# Reshaping a minibinder for a Bacillus spore germination protein

The target was a Ger(x)C family spore germination C-terminal domain-containing protein from Bacillus.

Target sequence: MIEKPKITISPIMSSKPILFNIRVEVQAGINEKIKEISDKELITKTEDIIKLEILKSFEKGIEINADIYKLGESLYRQNPRKWKEEVKTDSFYLNEHSIKNLKVKVNLVNSGKLKNQDGS

Starting minibinder: QKRFVEFDKFANNALFLHVLIILVRVLKLFSDEFLSEGASFSFQISSDDGGETFTIEISFENDNEEIDKLEEELIKEEEEVLS

Modelled complex:
Amino acid sequence: MIEKPKITISPIMSSKPILFNIRVEVQAGINEKIKEISDKELITKTEDIIKLEILKSFEKGIEINADIYKLGESLYRQNPRKWKEEVKTDSFYLNEHSIKNLKVKVNLVNSGKLKNQDGS
Amino acid sequence: QKRFVEFDKFANNALFLHVLIILVRVLKLFSDEFLSEGASFSFQISSDDGGETFTIEISFENDNEEIDKLEEELIKEEEEVLS
Repeated sequence: MIEKPKITISPIMSSKPILFNIRVEVQAGINEKIKEISDKELITKTEDIIKLEILKSFEKGIEINADIYKLGESLYRQNPRKWKEEVKTDSFYLNEHSIKNLKVKVNLVNSGKLKNQDGS
Repeated sequence: QKRFVEFDKFANNALFLHVLIILVRVLKLFSDEFLSEGASFSFQISSDDGGETFTIEISFENDNEEIDKLEEELIKEEEEVLS
């Protein structure tokens, strides 16, 4: 049984401005050997790269006043009342600190388990 | 006058698409640096709304035009979601 990877955006309703926790889970497969790096080191590098790229892209979005991950829409979907309060009082805004915790987990599985869940 | 229209689809799709783009770029980087002949590396991630699963695989070969095309398509889809 393979656990499904997912992305979770969790607003922190008590913060001013509202901050967000983000969790990214990914499954990875390797069919054979990798040159001079252990599987564990490869997975750690992957997690670090994903984390860095998510943060860098978000910061570039902030520089042009763009909510590229649509965190505002996620807040609205999860708590419409809080969203409406923030909009009404002009209190919702994002900056480079808006992602409070970003956790990236890459799970290594056998390549056979990722391949062909079943052709039907 | 504009109210809320369809937030739930766009919020998760935007970050999801961006993560897919990052994963494609990681595959290209690792094929250049760490894969030996005959090896492959893949990622899998699912959307929430149907159990749909993406699997992106690259093998150690000289030309990965298909991966470059996939990256371009994902970037285009991301731009449409953000527009």

All structures and binding changes described here were computed, not measured in the lab.

## The strand edge and first helix

The first mutant was F34Y/A39S/Q44A/D48E, and the predicted verdict was an improved binder. Y34 kept its backbone hydrogen bond to target K35 and extended its contacts from target I37 to I34 and L42. S39 settled against target E32 and E48 against target I7, while A44 preserved the backbone bond to target Q27. Broader packing may have helped, though no swap was tested alone. This became the running best.

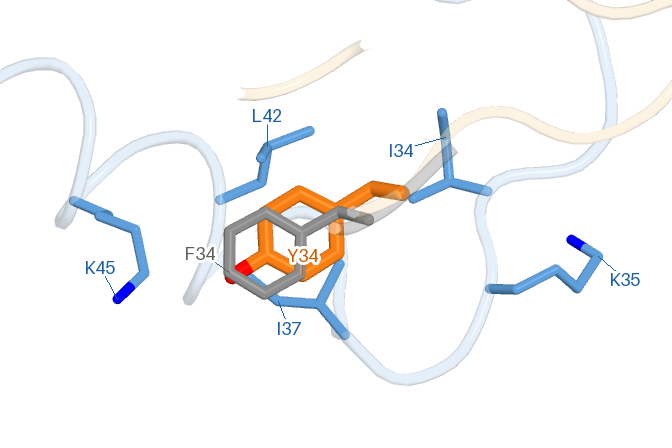
F34Y, with the old side chain gray, the new one orange, and target I34, K35, I37 and L42 blue. These views use one predicted model apiece and draw its polar contacts as dashes; the discussion ignores those that don't recur across predictions.

Following N12S/L15F/E48K, the modelled complex was less stable. F15 retained leucine's hydrophobic partners and added target I54, but S12 lost a marginal contact with target R77, and K48 left target I7. Binder S46 also lost its backbone bond to target P5, so a loosened strand end may have outweighed the added packing.

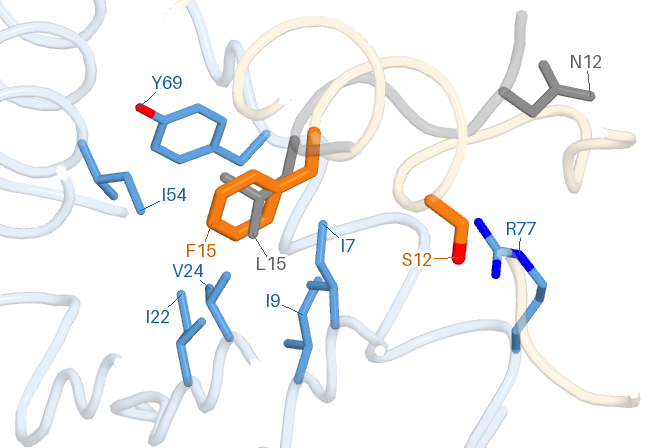
L15F and N12S with target I7, I9, I22, I54, Y69 and R77.

F16I/H18N/L29R/E48K, set against the running best, was a far weaker binder in prediction. I16 still met target I7, but neither R29 nor K48 held a partner. N18 gave up histidine's hydrogen bond and packing with target S57, bonding to target Y69 instead. Asparagine may have been too short to bridge both.

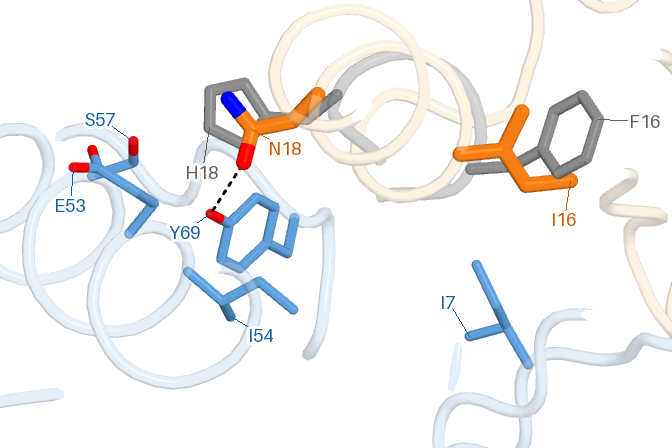
H18N and F16I with target I7, S57 and Y69.

Swapped into the running best, I22M/L23W/S39T severely impaired predicted binding, and the mutant could not be placed reliably. Binder I22 had lain against target I50, E53 and I54, and L23 against target V26 and I50. Tryptophan plausibly overfilled this seam between the target's helix and strand.

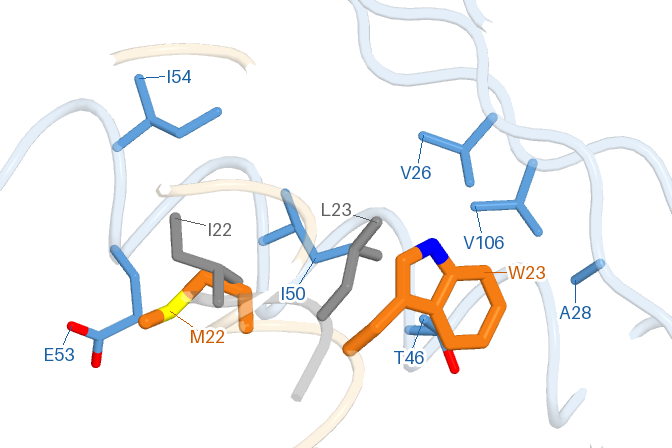
L23W and I22M with target V26, I50, E53 and I54.

Following I22L/L35M/S36W/I45V, the target was expected to be bound less well than by the running best. L22 lost target I54, V45 exchanged target P5 for V26, and M35 made no lasting contact. W36 leaned on target K35, apparently without compensating for the disturbed packing.

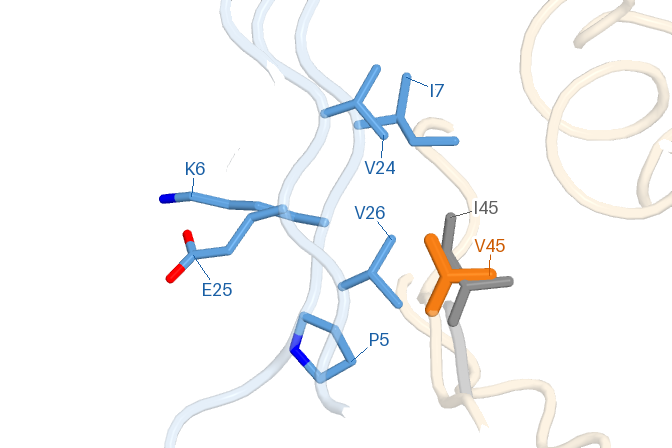
I45V with target P5, I7 and V26.

The short version for H18A/S39L/S42D: likely much worse binding. No dependable complex emerged. Alanine could not supply histidine's hydrogen bond to target S57, and aspartate, a poor strand former, may have disrupted the backbone pairing of binder S42 with target G29.

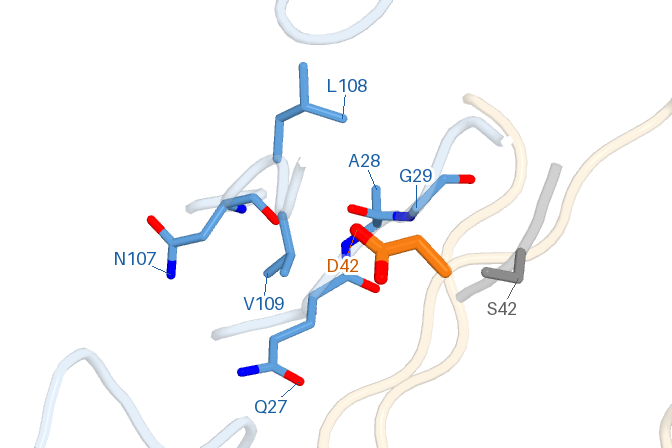
S42D, laid onto the earlier design's pose, with target Q27, A28 and G29.

## The target's helix face and nearby loops

For V26I/F41I/L82I, the computed verdict was an improved binder. Where valine had reached only target I49, I26 also met T46 and I50, suggesting that its extra carbon filled space along the helix. I41 traded target G29, I30 and L42 for I34. I82 stayed against target I68 and added a hydrogen bond from its backbone to target K70. The three swaps were carried forward together as the new running best, their separate effects unknown.

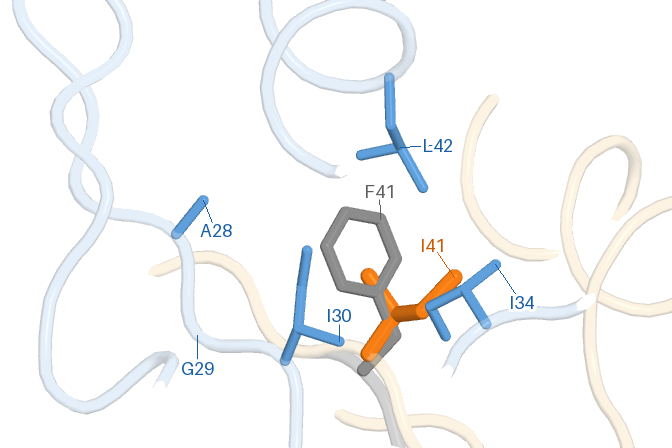
F41I with target G29, I30, I34 and L42.

With S36P/S40I/E79K, the predicted complex was less stable. I40 kept the backbone bond to target N31, and position 79 stayed clear of the target. P36 rested against target I34, but binder Y34 lost its backbone bond to target K35, and binder F30 left target I49. Proline's rigidity may have displaced this stretch.

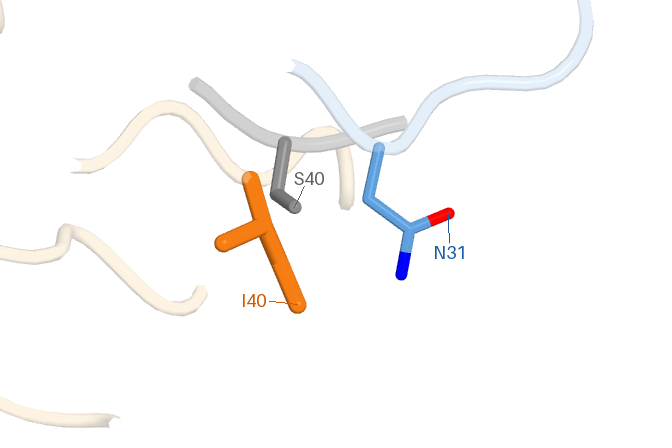
S40I beside target N31.

A14P/S36P/D49K was modelled as a far weaker binder than the running best. P14 kept target Y69 and added K70, P36 met target K35, and position 49 remained unengaged. These contacts did not explain the drop, though proline might have strained the binder's first helix.

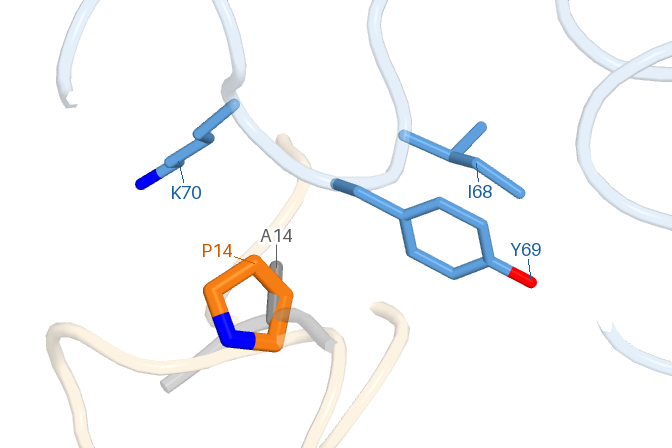
A14P with target I68, Y69 and K70.

Introducing F7Y/F43T/I45L sharply impaired computed binding. F7 had nestled among target G72, E73, Y76 and W83, whereas Y7 held none of them, perhaps because its hydroxyl fitted poorly. T43 kept target V26 but lost A28 and T46, and L45 lost target P5. Packing thus thinned at both loop and strand.

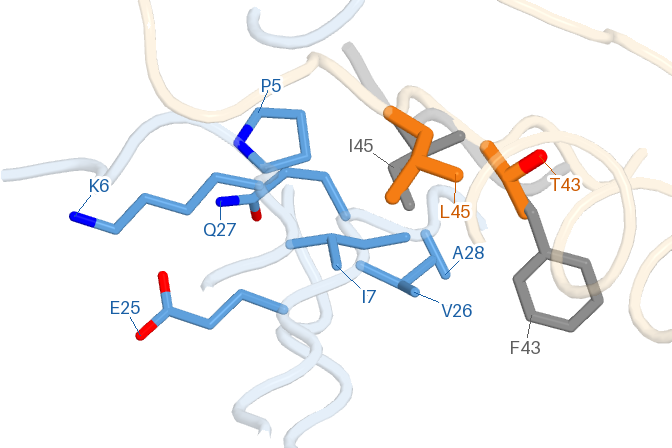
I45L and F43T with target P5, I7, V26 and A28.

After Y34D/G38Y/I45L, the target was predicted to be bound far worse, with no trustworthy arrangement of the pair. Aspartate replaced the ring that had covered target I34 and I37, probably a poor trade beside hydrophobic side chains. Losing glycine may also have restricted the binder loop near target N31 and E32.

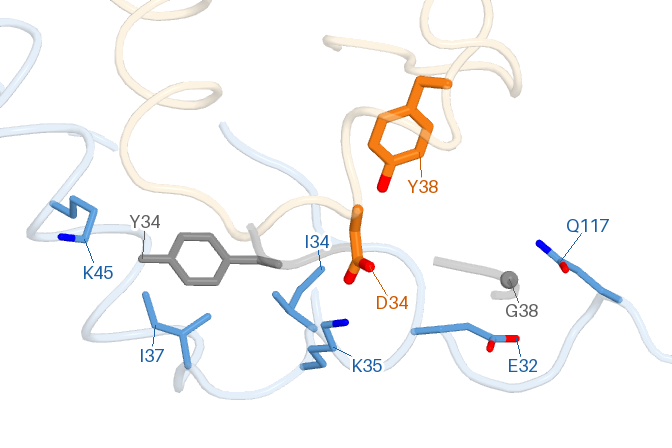
Y34D and G38Y, overlaid on the earlier design's pose, with target E32, I34, K35 and I37.

## The N-terminal loop and helix entrance

In brief, A11K/A14I/S42N/S46F likely made binding much worse, and the binder's placement became uncertain. A11 had sat against target E73 and S74, and A14 against target Y69, where larger side chains may not have fitted. The replaced serines had paired through their backbones with target G29 and P5.

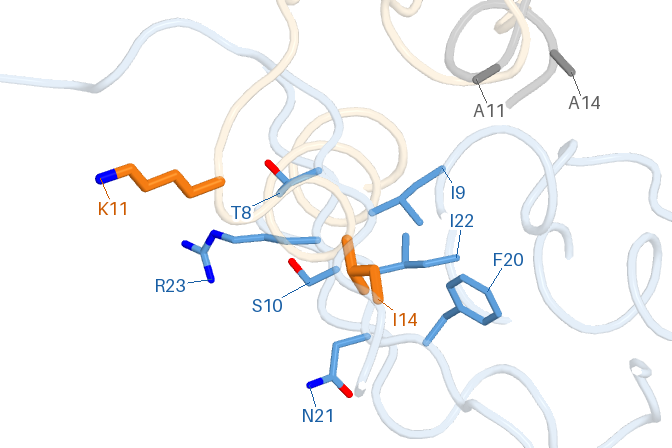
A11K and A14I, laid onto the earlier design's pose, with target I9, S10, F20 and I22.

For E6L/L15N/F16Y, the predicted verdict was a greatly impaired binder, without a reliable bound structure. E6 had only grazed target E73, and F16 had contacted target I7. L15, however, had been surrounded by target I7, I9, I22, I54 and Y69. Burying polar asparagine there was probably costly.

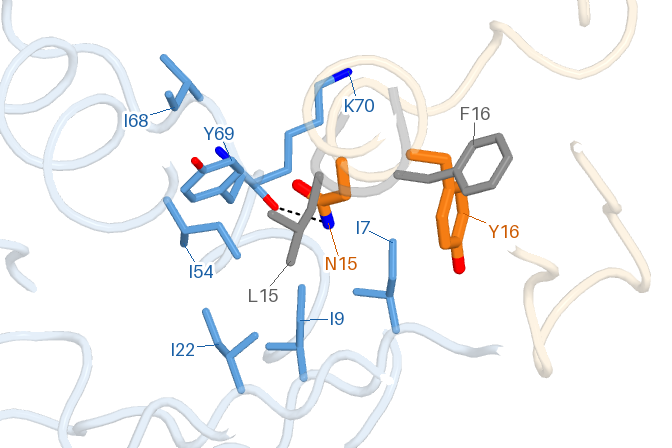
L15N and F16Y with target I7, I9, I22, I54 and Y69.

## The paired strands and hydrophobic core

Following Q1T/S39E/S42Q/S46W, the computed complex was far less stable. T1 lost target Y93, while E39 and Q42 kept their partners and added packing. W46 lay against target K4 and Q27 but forfeited the backbone bond to P5. Binder Y34 also lost its bond to target K35, and binder F30 left target K45 and I49. New side-chain contacts apparently could not offset these losses.

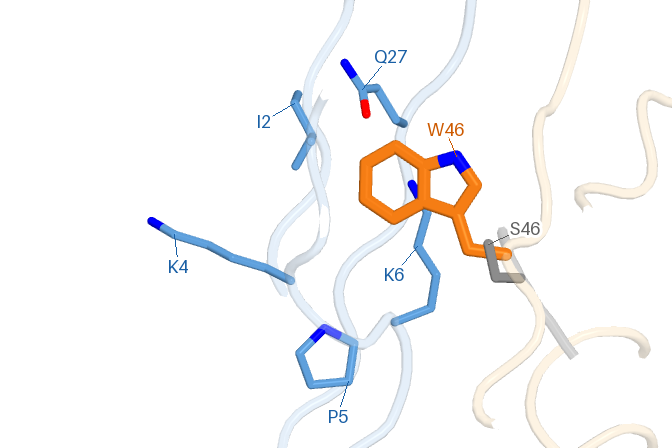
S46W with target K4, P5 and Q27.

H18S/V19I/A44F, compared with the running best, was a much weaker predicted binder. I19 gained target I54, and F44 spread over target Q27 and L114. Yet S18 lost target S57 and scarcely reached Y69, while binder S46 lost its bond to target P5. Those hydrogen bonds may have mattered more than extra hydrophobic surface.

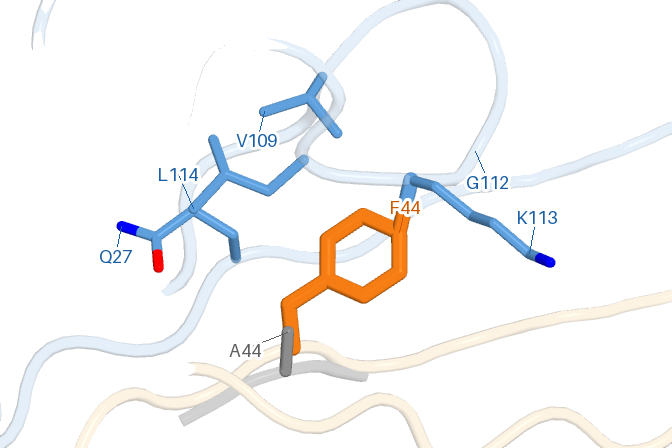
A44F with target Q27, V109 and L114.

Placed in the running best, A11E/A14I/L23I/F43Q greatly reduced expected binding and left the docking unresolved. L23 and F43 had both pressed against target V26, with F43 extending to target A28 and T46. Polar glutamine probably suited that patch poorly, and enlarging the alanines may again have caused crowding.

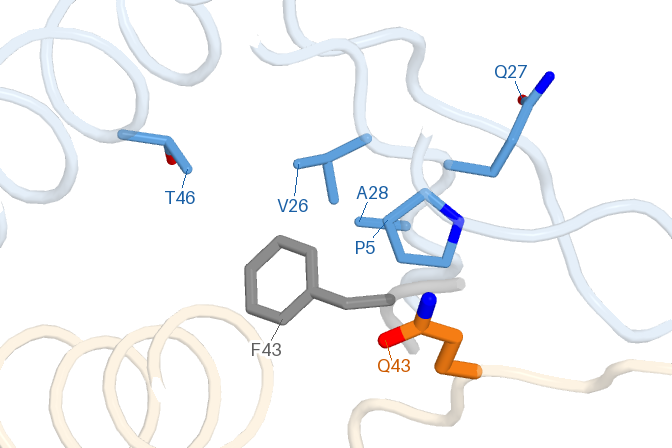
F43Q with target V26, A28 and T46.

With E6R/F30I/I41K/I45E, the target was expected to be held far less well, and no convincing complex emerged. F30 had covered target L42, K45 and I49, I41 had met target I34, and I45 target P5 and I7. Shrinking the first and charging the other two plausibly undid this largely hydrophobic packing.

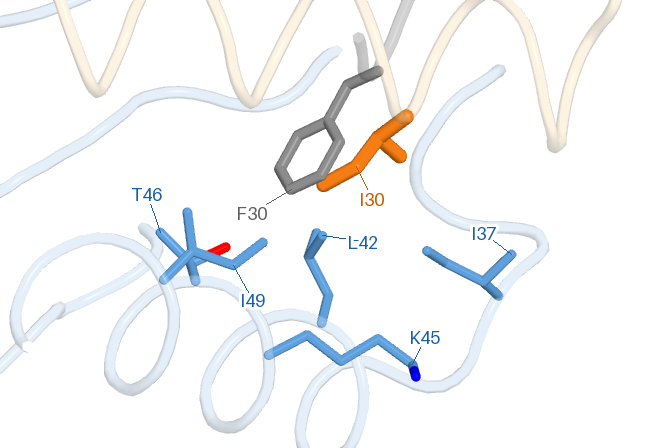
F30I with target L42, K45 and I49.

## The whole interface

The overall best combined F34Y/A39S/Q44A/D48E with V26I/F41I/L82I and was predicted to bind far better than the start, through a confidently modelled interface.

Final sequence: QKRFVEFDKFANNALFLHVLIILVRILKLFSDEYLSEGSSISFAISSEDGGETFTIEISFENDNEEIDKLEEELIKEEEEVIS

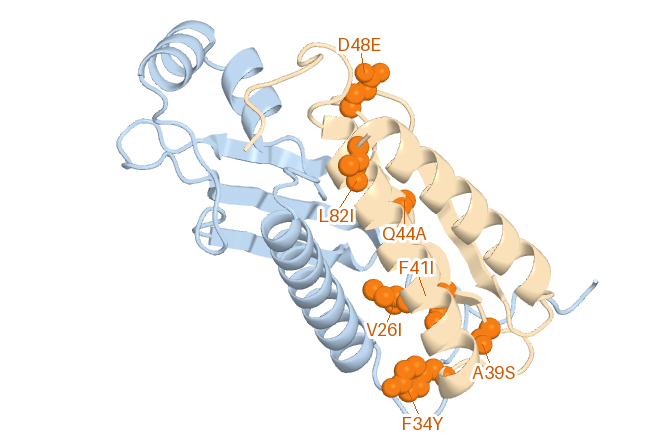
The final complex, with the target pale blue, the binder pale orange and side chains that differ from the start as orange spheres.

Because swaps always came in groups, preferences at single positions remained inferences. The predictions favored a hydrophobic face on the binder's first helix: aliphatic L15, V19, I22, L23 and I26, followed by aromatic F30 and Y34. Beside it, they favored H18 bonded to target S57, small residues at binder positions 11 and 14, and F7 against target Y76 and W83. Binder I82 added a contact with target I68.

Along the binder's strand, they favored small side chains at 40, 42, 44 and 46, whose backbones paired with target N31, G29, Q27 and P5, alternating with hydrophobic I41, F43 and I45. They disfavored mutants that put polar or charged groups at the hydrophobic positions, proline at binder 14 or 36, or large rings at binder 23, 44 or 46. Above all, they favored modest gains in packing that left the backbone hydrogen bonds intact.